Refining an antibody Fv against the C-terminal domain of a bacterial RNA polymerase alpha subunit

The target is the C-terminal domain of the DNA-directed RNA polymerase alpha subunit from Streptosporangium, and the binder is an antibody Fv made of a VH and a VL chain. In bacteria this domain helps the polymerase engage promoter DNA and activator proteins.

Target sequence: MTPSDSPSDTNYARVPIEELGLTVRAYAPLKRAGINTYGELIAHSEQDLLAIDRNSPRYVEEVKRQLAAIGLSLQQPPAPPH

Starting Fv, VH and VL: VH: EVQLVQSGAEVKKPGESLRISCKGSGYDFAYYNIEWVRQMPGKGLEWMGDIYPNLSLKTYSPSFQGHVTISADKSISTAYLQWSSLKASDTAMYYCARREGPGIPPFDYWGQGTLVTVSS VL: DIVMTQTPLSLPVTPGEPASISCKSSQSLYDEDDDKNYLTWYLQKPGQSPQLLIYWVSNRYSGVPDRFSGSGSGTDFTLKISRVEAEDVGVYYCQNELDNVFTFGQGTKLEIK

Folding the sequences together gives this model.
């Protein structure tokens, strides 16, 4: 197996989040948290992003929408223990 | 059922170190903030700071920045509040509380409190 | 920091009578992005941990009796108890949850006289 087995996915790991077309409202929390690339962004769950901006969840919906437009999504958190 | 269980009461002298704990159960600990609140004897509530355990993302009240350290070990569902050098003015009840996060941001579950007494 | 000011600080009431507690913030608690005021009320009964009563001004938390109600917007908020019961004794706190620093009011001690 090579590092680039999925042609449509191989370049996203290093693509700057600036390419995602986010408003400043969404860029600011992500940049403060040190999330700079698509690869870093999609490694986070929705709950992670909600925790980054403790007072305003609206940027998370913008992020989800923009990721979906290019076929990406946030990570799902593990299921809670029963 | 969601529970937050704190470590027991402490009696310390000025200059000593201390770490108190808050263990969460009945929910996915890593994905909820743990908030720390101080209540000095006969006084009101003061927010000290918090941690989001999954990312170790911390926020401190300006009044407490540099005076305490907040941490968590998500593998054992435990958050910590720590002093490197206690002062008599640190005598207080310390609560941990859970915060669901943005959207419904109240402190919905509280620990039982840890009484810290610092006397010279 | 947003300063939260409660009045009165001490509130003796006769059982069965109404009670009203005022909370004022030094800045608006309104977030236009989600159209909510981030004001929360807690009760600390004697010898107990605080418990959540009301969030976003007027939303009662699960299990809170409907005799508790909240109102207000911007900088002025009120908690009302329509008929005070003995179990309502304790200290009531309002809290700002708008910004990154969560601040509490000084507390209002409700007592049965």
């Amino acid at each position: 197996m090579t590092p680039s087995d999925s042609p449509s996915d191989t370049n996203y790991a290093r693509v700057p989040i600036e390419e995602l077309g986010l408003t400043v409202r969404a860029y600011a929390p992500l940049k403060r948290a040190g999330i700079n690339t698509y690869g870093e962004l999609i490694a986070h769950s929705e709950q992670d992003l909600l925790a980054i901006d403790r007072n305003s969840p609206r940027y998370v919906e913008e992020v989800k929408r923009q990721l979906a437009a290019i076929g990406l999504s946030l990570q799902q958190p593990p299921a809670p223990p029963h | 059922e969601v529970q937050l269980v704190q470590s027991g009461a402490e009696v310390k002298k000025p200059g000593e170190s201390l770490r108190i704990s808050c263990k969460g159960s009945g929910y996915d600990f890593a994905y909820y903030n743990i908030e720390w609140v101080r209540q000095m004897p006969g006084k009101g509530l003061e927010w000290m700071g918090d941690i989001y355990p999954n990312l170790s993302l911390k926020t401190y009240s300006p009044s407490f920045q540099g005076h305490v350290t907040i941490s968590a070990d998500k593998s054992i569902s435990t958050a910590y509040l720590q002093w490197s050098s206690l002062k008599a003015s640190d005598t207080a009840m310390y609560y941990c509380a859970r915060r669901e996060g943005p959207g419904i941001p109240p402190f919905d579950y509280w620990g039982q409190g840890t009484l810290v007494t610092v006397s010279s | 920091d947003i300063v939260m000011t409660q009045t009165p600080l001490s509130l003796p009431v006769t059982p069965g009578e109404p009670a009203s507690i005022s909370c004022k913030s030094s800045q608006s608690l309104y977030d236009e992005d989600d159209d909510k005021n981030y004001l929360t009320w807690y009760l600390q009964k004697p010898g107990q941990s605080p418990q959540l009563l009301i969030y976003w001004v007027s939303n009662r938390y699960s299990g809170v009796p409907d005799r508790f109600s909240g109102s207000g917007s911007g900088t002025d908020f009120t908690l009302k108890i329509s008929r005070v019961e003995a179990e309502d004794v304790g200290v009531y706190y309002c809290q700002n949850e708008l910004d990154n620093v969560f601040t509490f009011g000084q507390g209002t001690k409700l007592e049965i006289k």

Residues are numbered sequentially along each chain. All structures and effects described here were computed from modelled interfaces, not measured by experiment.

The site on the target combines helical residues, among them Q47, D48, L50, A51, I52, P57 and R58, with loop residues such as H44, R54, N55, S56 and the proline-rich stretch from P77 to P81. It therefore offers a small greasy patch around L50, A51 and I52, an acid at D48, and strong positive charge at R54 and R58. In the starting Fv, VH D50 forms a salt bridge with target R54, VH Y52 hydrogen-bonds to target D48 and lies against A51, and VH L55 and L57 cover nearby helical residues. VH Y31 rests on Q47, P77 and P78 of the target. From the light chain, VL D33 pairs with target R25, while VL L98 and N100 offer backbone hydrogen bonds to target N55 and R54. Each design below is compared with the template, the best design so far.

The first design is VH D50→E, in CDR-H2. Following this substitution, the target is predicted to be bound far worse than by the template, which stays as it was. In the template, D50 forms a salt bridge with target R54. Glutamate keeps the negative charge but is longer, and the model gives it no reliable position. Charge alone thus seems insufficient here; the extra length may be what fits poorly.

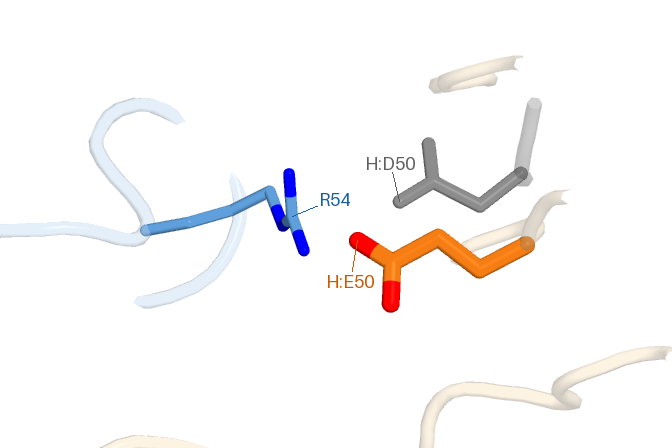
Close-up of VH D50→E beside target R54, with the old side chain in gray, the new one in orange and the target residue in blue. Here and below, any dashes link polar atoms that lie close in one sampled model; the description keeps to bonds found in a majority of the models.

The second design is VH Y52→K + VL L98→H. The variant is thought to leave this binder far less able to bind the target, and the template is kept. VH Y52, in CDR-H2, hydrogen-bonds to target D48 and to the backbone of Q47 and D48, and its ring covers A51. VL L98, in CDR-L3, gives a backbone hydrogen bond to target N55. Neither replacement is placed reliably. Lysine could in principle attract D48, but it has no aromatic ring to cover A51, a likely part of the loss. The pair does not show how much L98→H contributes.

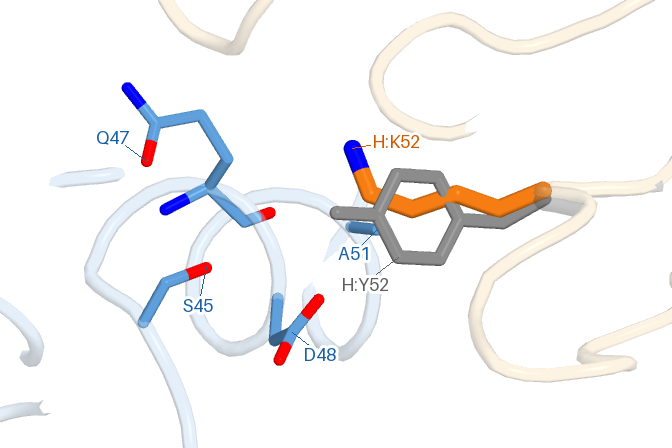
Close-up of VH Y52→K, the variant laid onto the earlier design's pose, with target S45, Q47, D48 and A51.

The third design is VH N54→M + VL F102→R. On the target: probable impairment, of plain size, so the template does not change. VH N54, in CDR-H2, hydrogen-bonds to target D48, a bond that methionine's side chain is poorly suited to replace. VL F102, in CDR-L3, lies against target R54, where arginine would bring a second positive charge. Both changes look unfavorable on chemical grounds, but the new side chains are not modelled reliably and their effects cannot be separated.

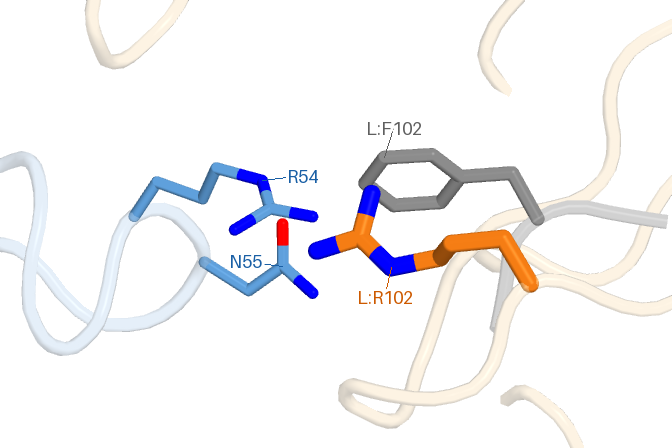
Close-up of VL F102→R with target R54 and N55.

The fourth design is VH D28→N + VH T59→N + VL D34→G. Following these substitutions, the target is predicted to be bound better than by the template, and this design becomes the new template. VH D28, in CDR-H1, only grazes target P78 and P80; N28 hydrogen-bonds to the backbone of P78. VH N59, in CDR-H2, stays at the edge of R54 much as T59 did, and VL G34, in CDR-L1, gives up slight contact with P57 and R58. VL N100 also gains a hydrogen bond to target R54. The new bond from N28 may help, but three changes arrive together.

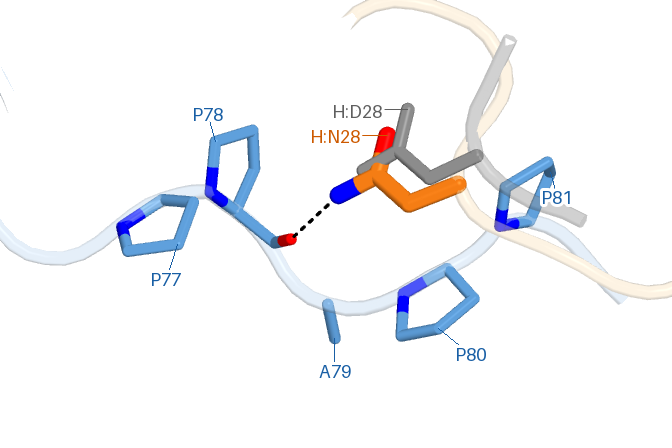
Close-up of VH D28→N with target P77, P78, A79, P80 and P81.

The fifth design is VH Y52→L + VH L57→V + VL D99→E. The variant is thought to leave this binder far less able to bind the target; the template is retained. VH Y52 still hydrogen-bonds to target D48 and covers A51, while VH L57, also in CDR-H2, sits on A51 and I52. VL D99, in CDR-L3, touches R54 and N55 only lightly. None of the replacements has a dependable modelled position. Leucine at 52 is greasy enough for A51 but cannot form tyrosine's side-chain hydrogen bonds to D48, which probably matters. The shares of the other two changes remain unknown.

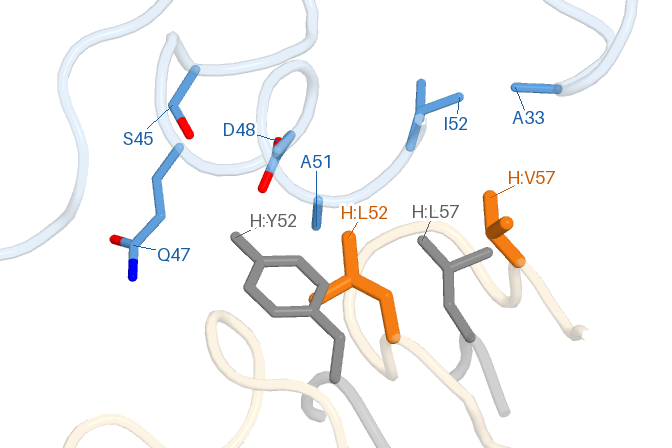
Close-up of VH Y52→L and L57→V with target A33, S45, Q47, D48, A51 and I52.

The sixth design is VH N28→D + VH N59→T + VL D31→S. On the target: probable wash, so the template stays. Returning VH 28 to aspartate removes the hydrogen bond to the backbone of target P78, while T59 gains one to R54. VL S31, in CDR-L1, remains at the margin of N55, as D31 was. Elsewhere, VL L98 gains a backbone hydrogen bond to N55 and VL D33 loses its salt bridge with R58. These gains and losses may offset one another, so the bond from N28 is not shown to be essential.

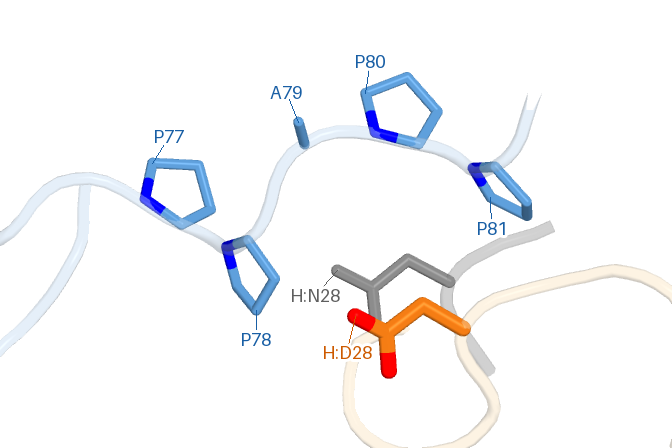
Close-up of VH N28→D with target P77, P78, A79, P80 and P81.

The seventh design is VH N28→D + VH P102→N + VL L98→Y. Following these substitutions, the target is predicted to be bound worse than by the template, which is unchanged. D28 again loses the bond to target P78. In CDR-H3, P102 lies against R54, whereas N102 shifts to L50, where a polar side chain is a doubtful match for a greasy neighbor. VL Y98 makes no lasting contact. VH R99 now lies against R54 and VL E97 forms a salt bridge with it, yet these additions do not rescue the prediction. No single change can be blamed.

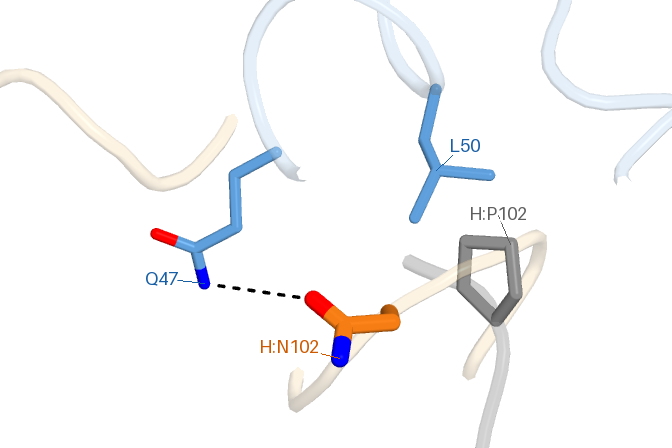
Close-up of VH P102→N, the old binder laid onto the new pose, with target Q47 and L50.

The eighth design is VH L55→I + VL E32→K + VL N100→G. The variant is thought to leave this binder less able to bind the target, and the template is kept. VH L55, in CDR-H2, covers target H44, D48 and I52; isoleucine keeps the first two but loses I52. VL E32, in CDR-L1, lies near R58, and K32 has no stable contact. In CDR-L3, N100 hydrogen-bonds to R54, while glycine has no side chain with which to do so. That missing bond is a plausible contributor, alongside two other changes.

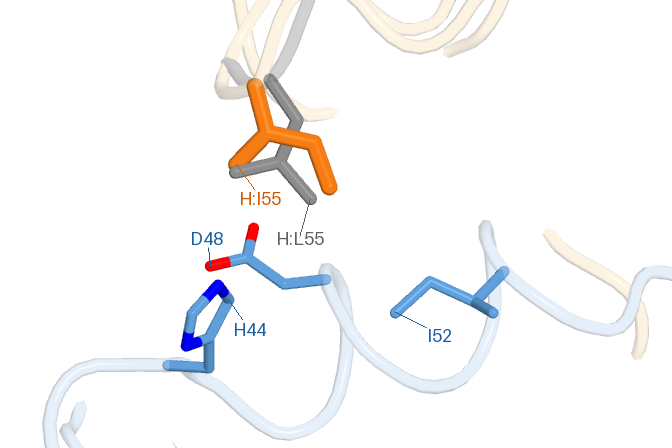
Close-up of VH L55→I with target H44, D48 and I52.

The ninth design is VH N33→F + VH G101→V + VL N100→D. On the target: probable improvement, and this design becomes the template. In CDR-H1, N33 only brushes target R54, while F33 covers A51. In CDR-H3, G101 has no lasting contact, while V101 reaches L50 and A51. VL D100 forms a salt bridge with R54 and adds a backbone hydrogen bond. Greasy side chains over the helical patch and an acid beside arginine both suit their surroundings, though the gain belongs to the three together.

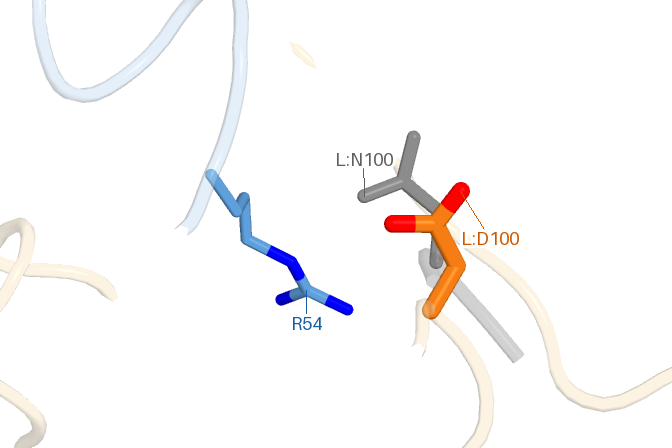
Close-up of VL N100→D with target R54.

The tenth design is VH P102→Y, a single change in CDR-H3. Following it, the target is predicted to be bound better than by the template, and Y102 is carried forward. P102 touches only target L50; Y102 covers L50, N55 and P57. The larger aromatic side chain probably helps by spanning more of the surface. VL D99 also gains a backbone hydrogen bond to R54, although the salt bridge from VL D100 is lost.

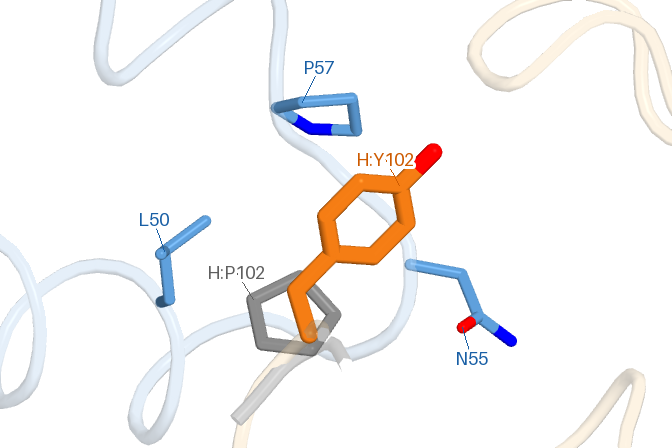
Close-up of VH P102→Y with target L50, N55 and P57.

The eleventh design is VL L98→V, alone in CDR-L3. The variant is thought to leave this binder less able to bind the target, so L98 stays in the template. L98 gives a backbone hydrogen bond to target N55, and V98 has no stable contact. VH Y102 also leaves N55, and VL D33 loses contacts with S56 and R58. VL D100 recovers its salt bridge with R54, but this does not appear to compensate. Since the lost bond comes from the backbone, the smaller side chain presumably acts indirectly.

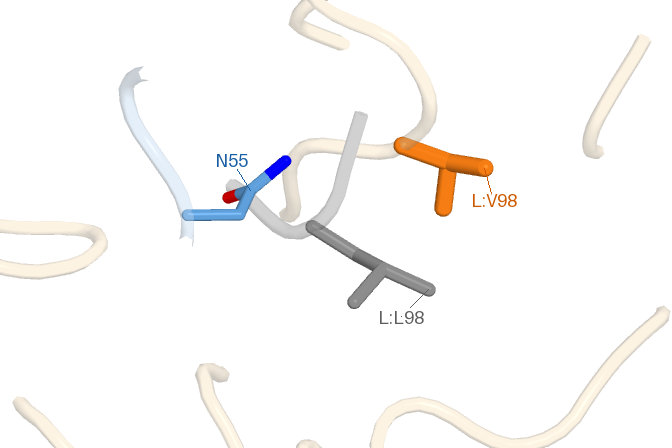
Close-up of VL L98→V with target N55.

The twelfth design is VH V101→G + VH Y102→P. On the target: probable impairment, and the template is unchanged. V101 covers target Q47, L50 and A51, while G101 makes no stable contact. Y102 covers L50, N55 and P57, while P102 keeps only a light touch on R54. VH Y52 gains a hydrogen bond to the backbone of Q47, but much of the CDR-H3 contact is gone. Loss of side-chain bulk is the likely reason, with the two positions changed together.

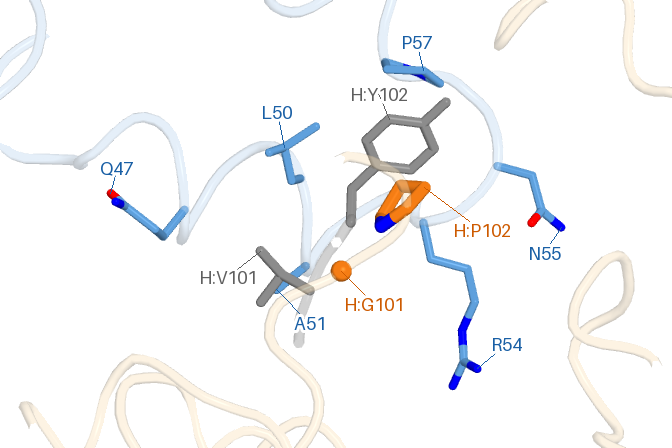
Close-up of VH Y102→P and V101→G with target Q47, L50, A51, R54, N55 and P57.

The thirteenth design is VH R99→K + VL L98→V. Following these substitutions, the target is predicted to be bound better than by the template, and both are carried forward. In CDR-H3, R99 sits close to target R54, like charge near like charge; K99 is still positive but makes no lasting contact. V98 again lacks the backbone bond to N55. VH F33 now reaches R54 as well as A51, and VL E97 hydrogen-bonds to N55. Because L98→V alone is predicted to be harmful, the gain probably depends on R99→K, perhaps through relief of repulsion.

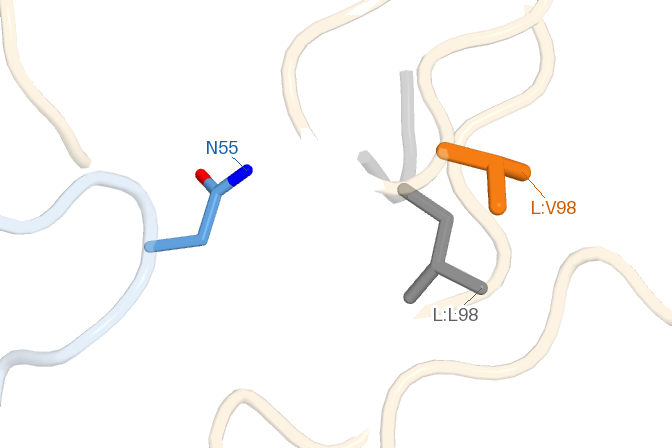
Close-up of VL L98→V, from the design that also carries VH R99→K, with target N55.

The fourteenth design is VH Y102→M + VL D33→F. The variant is thought to leave this binder far less able to bind the target, and the template stays. M102 keeps contact with target L50 but loses N55 and P57. In CDR-L1, D33 lies against S56 and R58; F33 lies against P57 and R58 without a negative charge to offer the arginine. Contacts from VL Y38 and E97 to N55 also disappear. Reduced coverage and lost charge may both count, but the pair does not apportion the damage.

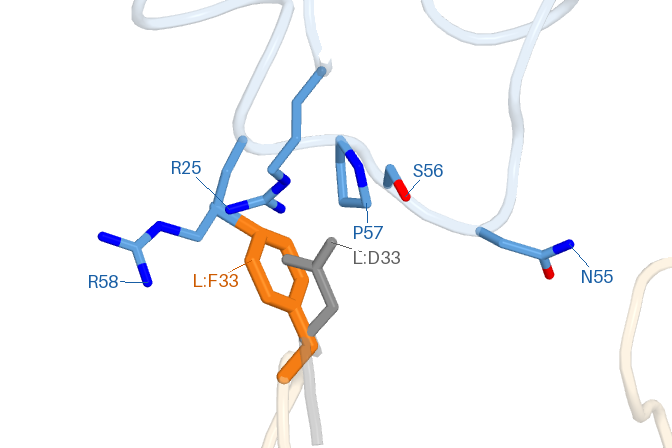
Close-up of VL D33→F with target R25, N55, S56, P57 and R58.

The fifteenth design is VH D50→R + VL F102→Y. On the target: probable impairment, and a large one, so the template is retained. D50 forms a salt bridge with target R54; R50 places a positive charge against it instead. VL F102 has only light contact with R54, and Y102 has none that lasts. VL D100 regains a salt bridge with R54, but several contacts with N55 vanish. Charge repulsion at VH 50 is the likeliest cause, though F102→Y is not tested separately.

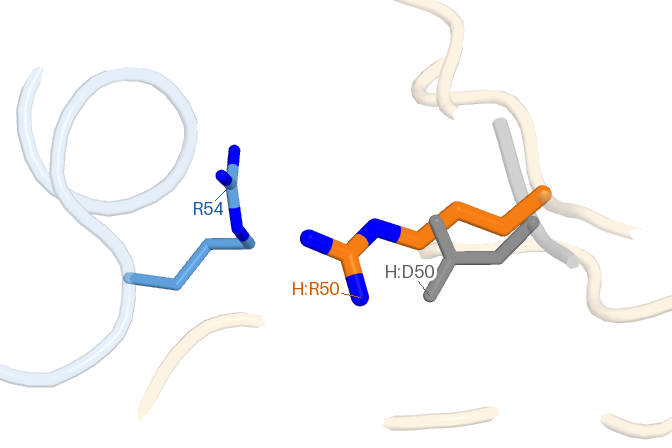
Close-up of VH D50→R with target R54.

The sixteenth design is VH F33→V, a single change in CDR-H1. Following it, the target is predicted to be bound far worse than by the template, which keeps F33. The phenylalanine covers target A51 and R54, while the smaller valine touches only R54. VH V101 also loses its contact with Q47. Valine is greasy too, so the missing size or aromatic ring is the more probable explanation.

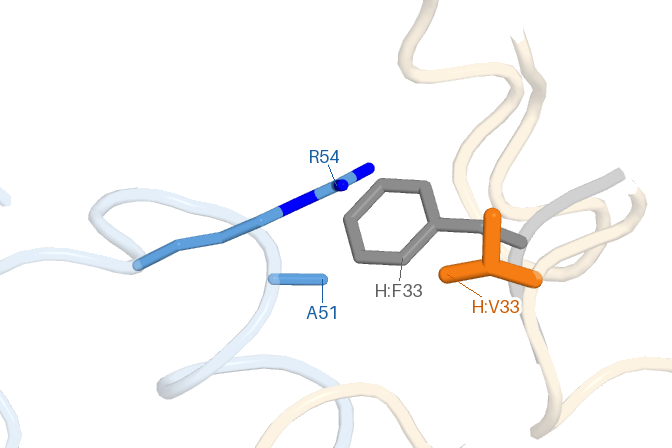
Close-up of VH F33→V with target A51 and R54.

The seventeenth design is VH Y31→L + VH F33→I, both in CDR-H1. The variant is thought to leave this binder far less able to bind the target, and the template stands. Y31 lies against target Q47, P77 and P78; L31 keeps the prolines and makes a backbone hydrogen bond to Q47. I33, like valine before it, touches R54 but not A51. The lost aromatic ring at 33 is a likely contributor, while the effect of Y31→L remains unresolved.

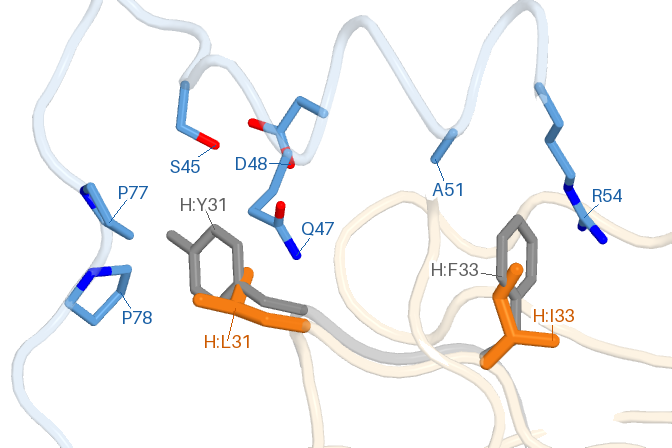
Close-up of VH Y31→L and F33→I with target S45, Q47, D48, A51, R54, P77 and P78.

The best design overall is therefore the template set by VH R99→K + VL L98→V, built on the earlier accepted substitutions. It is predicted to bind far better than the starting Fv.

Final Fv, VH and VL: VH: EVQLVQSGAEVKKPGESLRISCKGSGYNFAYYFIEWVRQMPGKGLEWMGDIYPNLSLKNYSPSFQGHVTISADKSISTAYLQWSSLKASDTAMYYCARKEVYGIPPFDYWGQGTLVTVSS VL: DIVMTQTPLSLPVTPGEPASISCKSSQSLYDEDGDKNYLTWYLQKPGQSPQLLIYWVSNRYSGVPDRFSGSGSGTDFTLKISRVEAEDVGVYYCQNEVDDVFTFGQGTKLEIK

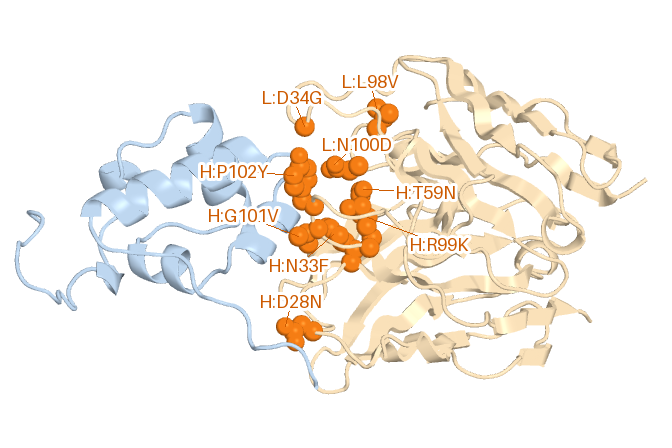
The whole final complex, with the target in pale blue, the binder in pale orange and the side chains that differ from the start as orange spheres.

For this target, the predictions favor a heavy chain that covers the helical patch and answers its charges. VH 33 wants phenylalanine over target A51 and R54: valine alone is predicted to be far worse, and isoleucine fails in a pair. VH 102 favors tyrosine, which spans L50, N55 and P57; its gain over proline is seen in isolation, while asparagine and methionine appear only in weaker combinations. Valine at VH 101 looks useful beside it, though it is never tested alone.

VH 50 wants aspartate facing target R54. Glutamate alone is predicted to be far worse, so the length of the acid matters as well as its charge, and arginine fares badly in a pair. VH 52 favors tyrosine, which combines hydrogen bonds to D48 with cover for A51; lysine and leucine both fail, each in company. On the light chain, aspartate at 100 suits R54, and an acid at 33 seems suited to R58, but neither is isolated.

Other positions call for more caution. VL V98 is predicted to be harmful beside VH R99 yet acceptable beside K99, so those two are best judged together. Asparagine at VH 28 gains a bond to target P78, but a group of changes that removes it comes out about even. VH Y31, N54, L55 and L57 make sensible contacts, though they are changed only alongside other residues. What the predictions advise against is added positive charge facing R54, small or polar side chains where the greasy patch needs cover, and the assumption that a similar residue will always substitute safely.